# Reshaping a nanobody against an EVE domain-containing protein

A glutamate in a target loop marks this site, its negative charge meeting a lysine, an asparagine and aromatic rings from the starting nanobody. The target is an EVE domain-containing protein from Bacteroidota, and the sequence shown may be one domain of it.

Target sequence: MNRWLIKSDPEEYGWELMQKDKTTLWTGVRNYQARNNLRLMKKGDELLFYHSNIDMAIVGLCKLNKEAQPDPTATEGDWSCVEIKAIRSLAKPVTLSQIKAHEDLQQFGLVRNARLSVMPVSEKEWQAISDMAGE

Starting nanobody (VHH): QVQLVESGGGLVQPGGSLRLSCVASGFTVSLANMNWFRQAPGKEREFVAGVRFYGDSTYYADSVKGRFTVSRDDAKNTVYLQMNSLKPEDTGVYYCKRFLFDDGDSLWGQGTQVTVSS

Computed backbone of the complex, before any changes:
Amino acid sequence: MNRWLIKSDPEEYGWELMQKDKTTLWTGVRNYQARNNLRLMKKGDELLFYHSNIDMAIVGLCKLNKEAQPDPTATEGDWSCVEIKAIRSLAKPVTLSQIKAHEDLQQFGLVRNARLSVMPVSEKEWQAISDMAGE
Amino acid sequence: QVQLVESGGGLVQPGGSLRLSCVASGFTVSLANMNWFRQAPGKEREFVAGVRFYGDSTYYADSVKGRFTVSRDDAKNTVYLQMNSLKPEDTGVYYCKRFLFDDGDSLWGQGTQVTVSS
């Protein structure tokens, strides 16, 4: 089982809407590295849901429900989407400030690659985030 | 070439109604997530309503819930915003936007002015 982080702007599609939908197609990924990360996901992989821009925090846990398929929003190019399912809110949100201050997360993609919207989360990184979330 | 064009704005008295249209070209609205935003003078842009193609879900800001309805006409490749029981605080420029998870600010319309005053 692999673990991932996905980003969404809470003004357009926040965690509340993800929970209301229960499942959604994660469409509109147009970065090659992010697309390649989607293609590596397996059914049952866990995903952290991250609010970008204003709220800047990890707020929820999702699971991969359907593996990569052609992205129906693409008019050109070879793009992929996945279907994800909302599982639960984190016990406490984990802010970007907390992540940047954590000694074990200095190499985490959220800190090192601000432009990447879909990234892997190592076991060590996952444990650090889970501890901060009170889980 | 992708484009969004809003229309249907105007001047209306409080309690009145307007229907805004957003005509899309270069992509299919039935396979897209579409949002309406508005911006009052001197204020930041705010979310109003949206429709998702997956599951045909609709969403509304609390300030407009029960008064506004978002819908699609796939044959015309158009998204509508029906605005009822309009209030002066609904005044602003209304924008249509396509939402993509990795490129969420890529495509906006030019906007249409809505003015609610007595």

Nothing here is measured: all structures and outcomes are computed predictions. Numbering is sequential along each chain, with no antibody scheme.

The glutamate is target E12. Around it, the binder's CDR3 covers target Y13 and the stretch from W26 to N31, while CDR2 reaches target D21, T23 to L25, and E83. Each mutant carries substitutions in the binder and is compared with the working design, the best so far.

## 1. Positions 100 and 101

In CDR3, L to A at position 100 and F to Y at position 101 give a poorer predicted binder. L100 rests against target G28, which alanine only grazes. Y101 keeps the ring's contacts with target S8, Y13, W26 and T27, but its backbone hydrogen bond to T27 goes, as does that from binder D102 to target G28. A new salt bridge from binder D105 to target R30 apparently does not compensate.

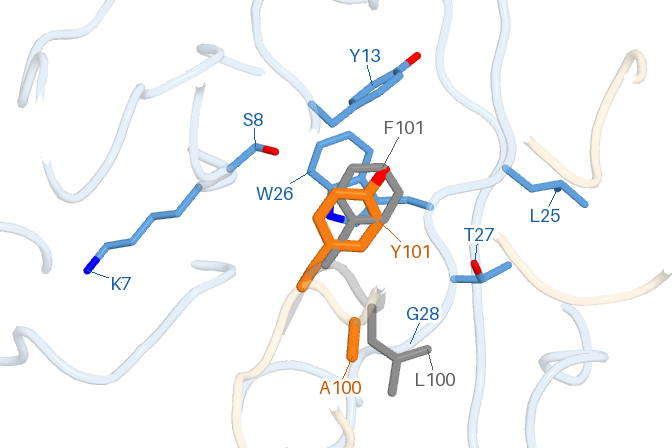
F to Y at position 101 and L to A at position 100 near target Y13, W26, T27 and G28, with old side chains gray, new ones orange and target residues blue. These views use one predicted model apiece and draw its polar contacts as dashes; the text follows the consensus of the predictions, so the two can differ.

## 2. Positions 35 and 101

N to K at position 35 in CDR1, with F to V at position 101, is predicted to weaken binding greatly. Where N35 hydrogen-bonds to target E12, lysine forms a salt bridge, but binder F37 and K97 lose their packing against that glutamate. V101 touches target W26 and G28, giving up S8, Y13 and T27. Valine is probably too small to replace the ring, though crowding around E12 may also contribute.

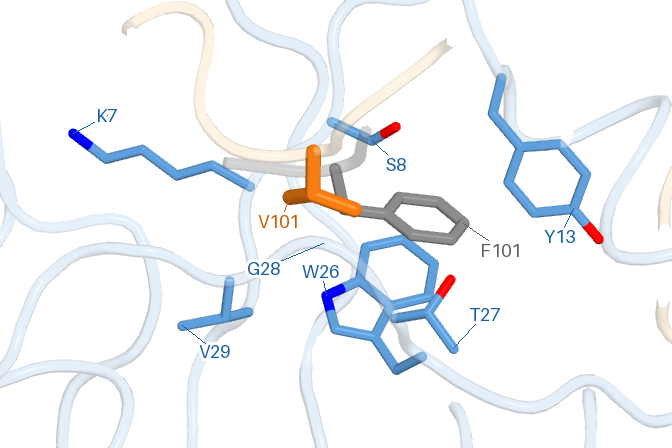
F to V at position 101, with target S8, Y13, W26, T27 and G28.

## 3. Position 99

On its own, F to K at position 99 in CDR3 is far inferior by the score. F99 lies against target E12 and Y13. Lysine gains a salt bridge to E12 but leaves Y13, and binder F101 loses its backbone bond to target T27. With binder K97 already pairing with E12, another positive charge seems worth less than the ring's packing.

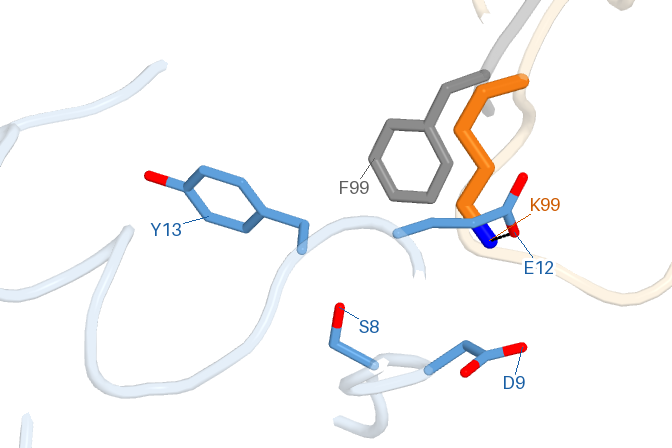
F to K at position 99, beside target E12 and Y13.

## 4. Position 31

L to V at position 31 in CDR1 is predicted to strengthen binding. Leucine only brushes target P72 and T73, whereas valine settles against P72, and binder F53 gains contact with T73. The shorter, branched side chain may let this target loop fit more closely. V31 enters the working design.

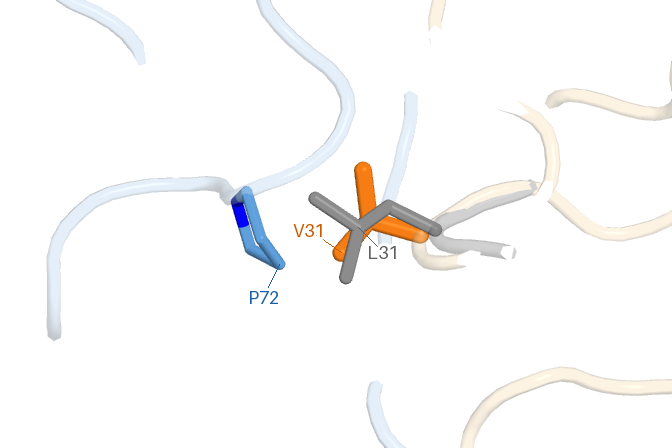
L to V at position 31, beside target P72.

## 5. Positions 102 and 103

The CDR3 mutant with D to H at position 102 and D to R at position 103 underperforms badly in silico. D102 hydrogen-bonds to target S117 and, backbone to backbone, to G28. Histidine keeps the packing on target V29 and S117 but trades those bonds for one to the R30 backbone.

R103 removes a negative charge near target E12 and bonds to target N53. However, binder N35, T58 and F101 lose hydrogen bonds to target E12, K20 and T27, respectively. The disruption is wide and cannot be assigned to either substitution.

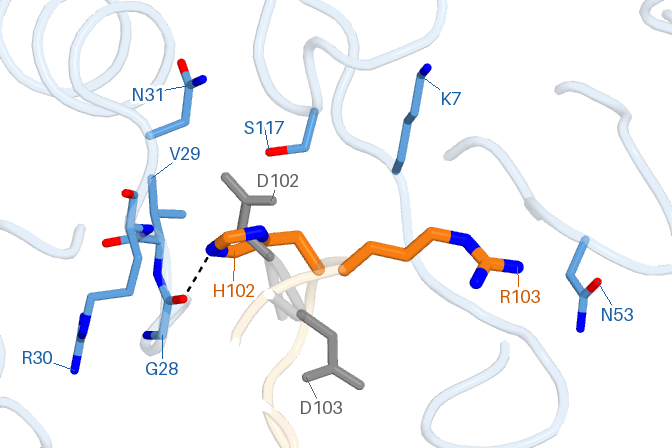
D to H at position 102 and D to R at position 103, with target V29, R30, N53 and S117.

## 6. Positions 55 and 103

G to R at position 55 in CDR2 and D to P at position 103 make a better predicted binder. Glycine has no lasting contact, while arginine lies along target T23 and hydrogen-bonds to its side chain and backbone. Proline only skims target G28 and R30, but removes the like charge near E12.

Either the new contact or the relief of repulsion could explain the gain, which comes despite a lost hydrogen bond from binder S57 to target D21. Both substitutions are carried forward.

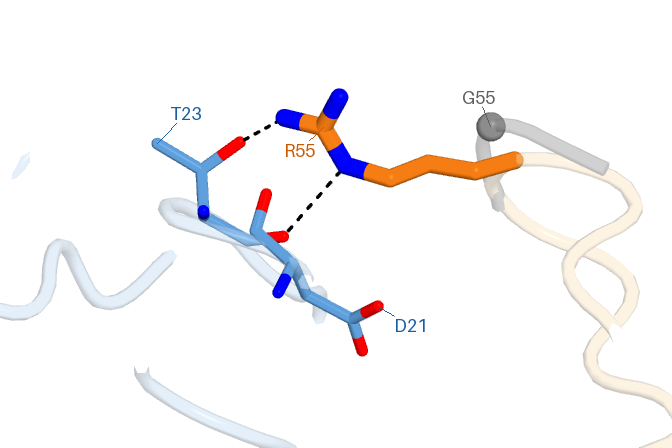
G to R at position 55, near target D21 and T23.

## 7. Positions 31 and 55

With V to L at position 31 and R to G at position 55, the nanobody is predicted to bind worse. These reversions loosen the contact with target P72 and remove the bonds to T23, although binder R52 gains a salt bridge to target D21. Valine alone has already outperformed leucine, so this result does not isolate the value of R55. The working design keeps V31 and R55.

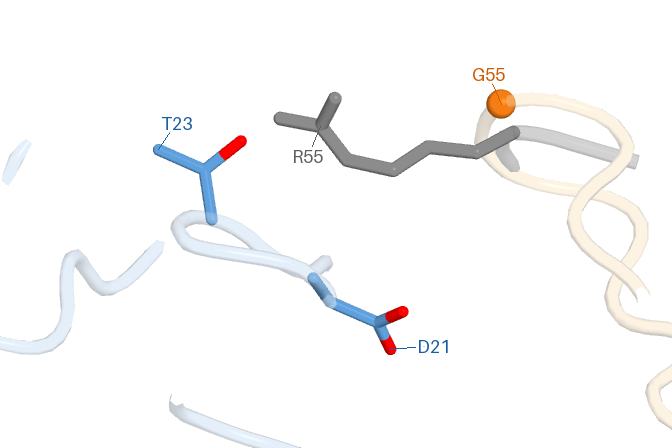
R to G at position 55, near target D21 and T23.

## 8. Positions 54 and 102

Y to F at position 54 in CDR2, paired with D to M at position 102, yields a much poorer predicted binder. F54 still lies against target T24, L25 and E83, but lacks the hydroxyl that bonds to E83. M102 keeps only the contact with target V29, losing aspartate's hydrogen bonds to G28, R30 and S117. Binder F101 also leaves target S8. Both substitutions remove polar contacts, so either could be costly.

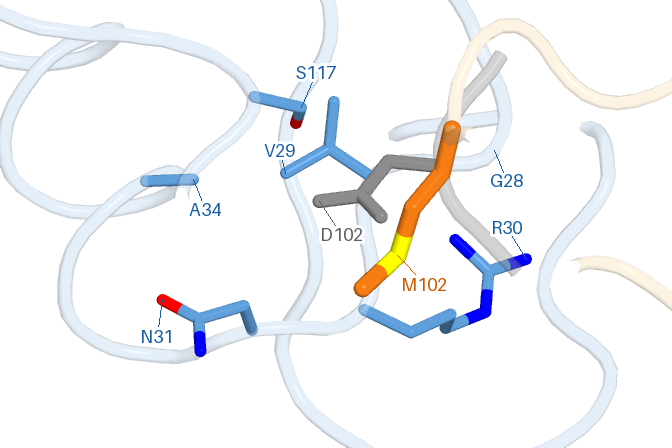
D to M at position 102, with target G28, V29, R30 and S117.

## 9. Positions 99 and 102

F to V at position 99 plus D to R at position 102 is far inferior by the score. The prediction cannot place this mutant reliably, so there are no new contacts to interpret. It lacks both the ring that covers target E12 and Y13 and the aspartate that bonds to target S117.

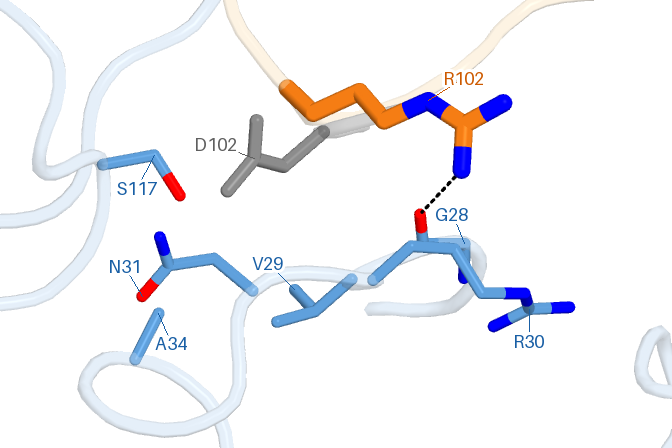
D to R at position 102, with target V29, R30, N31 and S117.

## 10. Positions 57 and 100

A mutant carrying S to R at position 57 in CDR2 and L to D at position 100 outperforms the working design in silico. Serine hardly reaches target D21. The longer, positive arginine forms a salt bridge with it and hydrogen-bonds to the backbones of target D21 and T23. D100 rests on target G28 as leucine does.

Elsewhere, binder N33 gains a hydrogen bond to target T27, while binder Y54 loses packing on target E83 but keeps its hydrogen bond. The arginine offers a plausible explanation, though it is not tested alone. Both substitutions are kept.

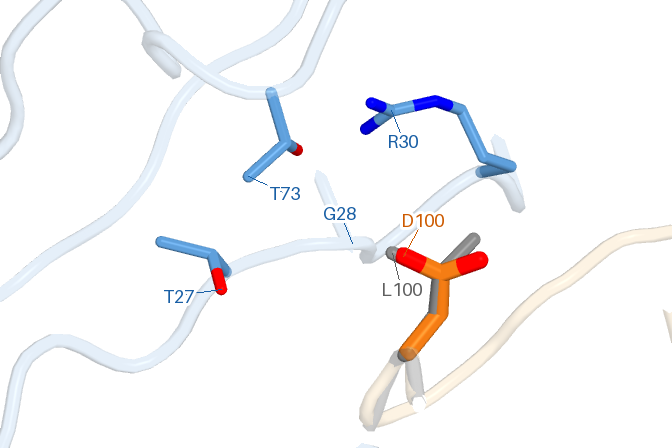
L to D at position 100, with target T27, G28, R30 and T73.

## 11. Position 26

G to H at position 26 in CDR1 leaves predicted binding about the same. Both residues only graze target T75, suggesting that this position lies too near the rim for the added side chain to matter. G26 stays.

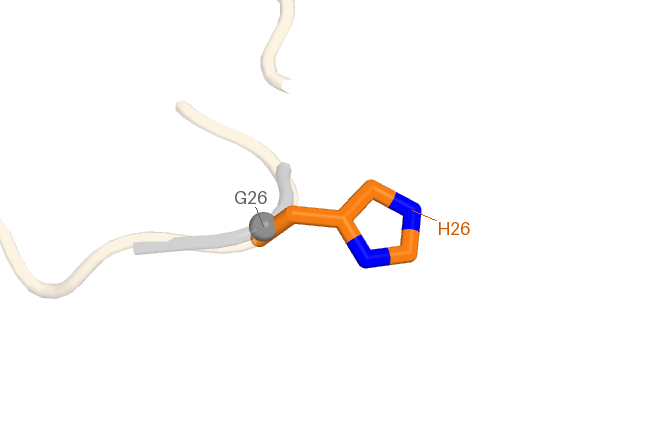
G to H at position 26, with no target residue close enough to draw.

## 12. Positions 97 and 99

In CDR3, K to L at position 97 with F to Y at position 99 is predicted to weaken binding sharply. Leucine cannot replace the salt bridge to target E12 and scarcely touches it. Y99 keeps the packing on target E12 and Y13 and adds hydrogen bonds to S8 and the D9 backbone.

Meanwhile, binder N33, N35 and D102 lose their bonds to target T27, E12 and G28, respectively. Leaving E12 without its countercharge is a likely cost, but the added hydroxyl may also displace the loop.

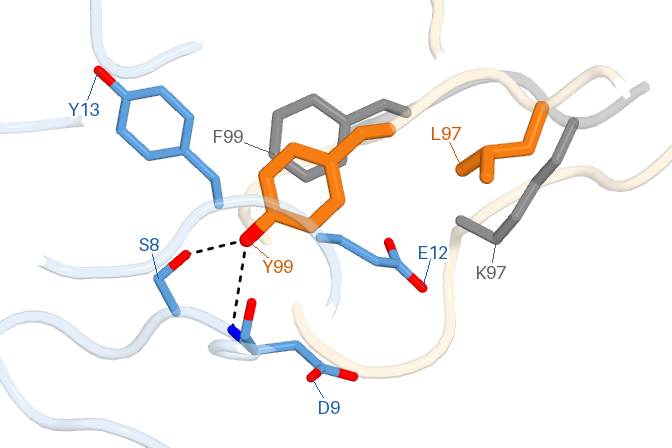
K to L at position 97 and F to Y at position 99, with target S8, D9, E12 and Y13.

## 13. Positions 54 and 99

Combining Y to F at position 54 with F to L at position 99 gives a mutant predicted to bind much worse. F54 touches target E83 but cannot hydrogen-bond to it, and binder N33 loses its bond to target T27. L99 still contacts target E12 and Y13, though perhaps less snugly than a flat ring. The missing hydroxyl, the missing ring or both may be responsible.

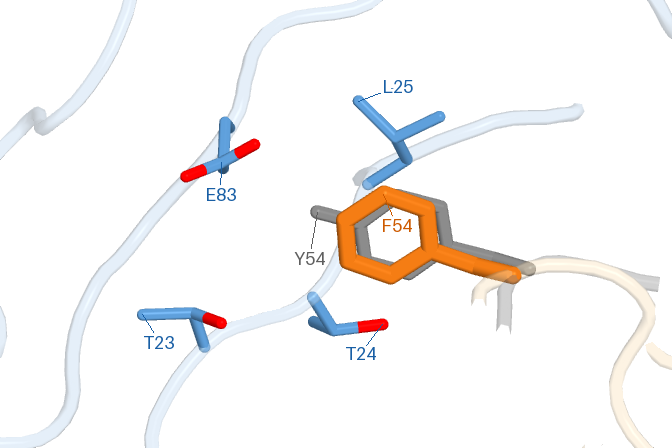
Y to F at position 54, with target T24, L25 and E83.

## 14. Positions 55 and 102

R to L at position 55 together with D to Y at position 102 underperforms by a wide margin in silico. Leucine loses the hydrogen bond to target T23 and finds no stable replacement. Tyrosine leans on target N31, abandoning aspartate's contacts with G28, V29, R30 and S117. It is probably too bulky for that spot, though the two effects are not separated.

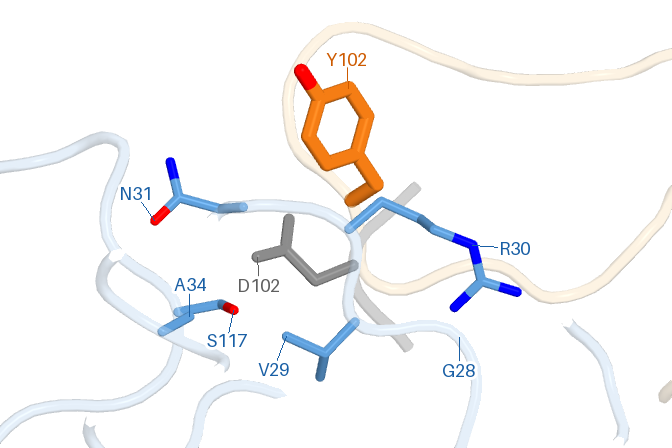
D to Y at position 102, with target V29, R30, N31 and S117.

## 15. Positions 55 and 106

R to K at position 55 with S to N at position 106 in CDR3 is about level by the score. Lysine, also long and positive, preserves the hydrogen bond to target T23. Neither residue at position 106 makes a lasting contact. The working design retains R55 and S106.

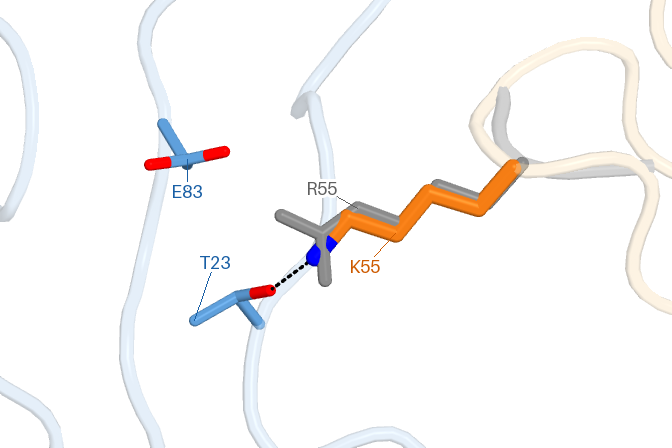
R to K at position 55, near target T23 and E83.

## 16. Positions 33 and 99

N to L at position 33 in CDR1 and F to M at position 99 produce a far poorer predicted binder. L33 exchanges a hydrogen bond to target T27 for packing on Y13, while M99 keeps contact with target E12 and Y13. Binder N35 loses its bond to E12, and binder F53 comes away from target T27 and P72. New links from binder R52 and R57 to target D21 and K20 seem insufficient to offset this shift.

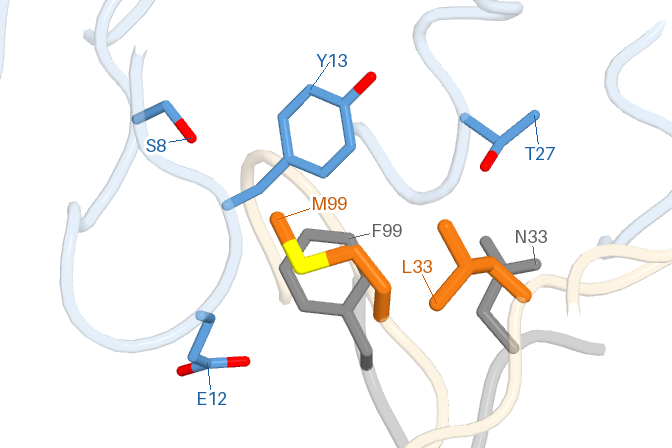
N to L at position 33 and F to M at position 99, with target E12, Y13 and T27.

## The resulting design

The best design is mutant 10, which is far superior to the start by the score. It carries L to V at position 31, G to R at position 55, S to R at position 57, L to D at position 100 and D to P at position 103, and its interface is predicted with confidence.

Final sequence: QVQLVESGGGLVQPGGSLRLSCVASGFTVSVANMNWFRQAPGKEREFVAGVRFYRDRTYYADSVKGRFTVSRDDAKNTVYLQMNSLKPEDTGVYYCKRFDFDPGDSLWGQGTQVTVSS

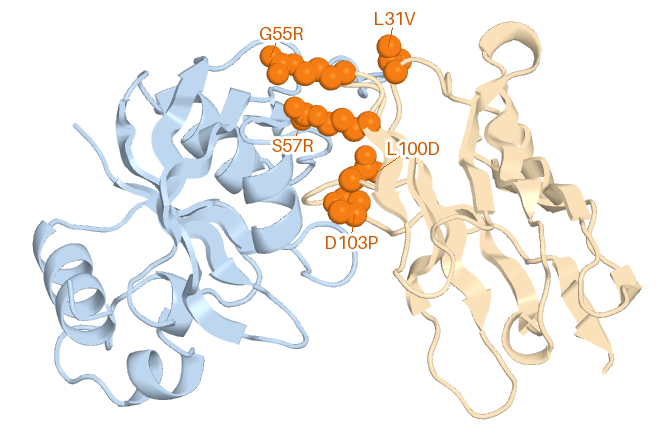
The whole final complex, with the target pale blue, the binder pale orange and side chains that differ from the start as orange spheres.

## What this target wants from a binder

Around target E12, the predictions favor a positive K97, a hydrogen-bonding N35 and packing from framework F37 and CDR3 F99. They also favor phenylalanine at 101, spanning target S8, Y13, W26 and T27, and a compact aspartate at 102, bonding to target S117 while its backbone pairs with G28 and R30.

In CDR2, they favor an aromatic F53 over target L25 and P72, tyrosines at 54 and 59 bonding to target E83 and D21, and long positive side chains facing target T23 and D21: arginine or lysine at 55, arginine at 57. In CDR1, a small hydrophobic V31 suits target P72, and a polar N33 suits T27. Positions 26, 100, 103 and 106 tolerate at least some change.

The predictions argue against replacing F99 or F101, enlarging D102, removing the hydroxyl of Y54 or the charge of K97, and gaining another salt bridge to target E12 at the expense of packing. Of these warnings, only the one for position 99 has support from a lone substitution; the others are inferred from paired changes.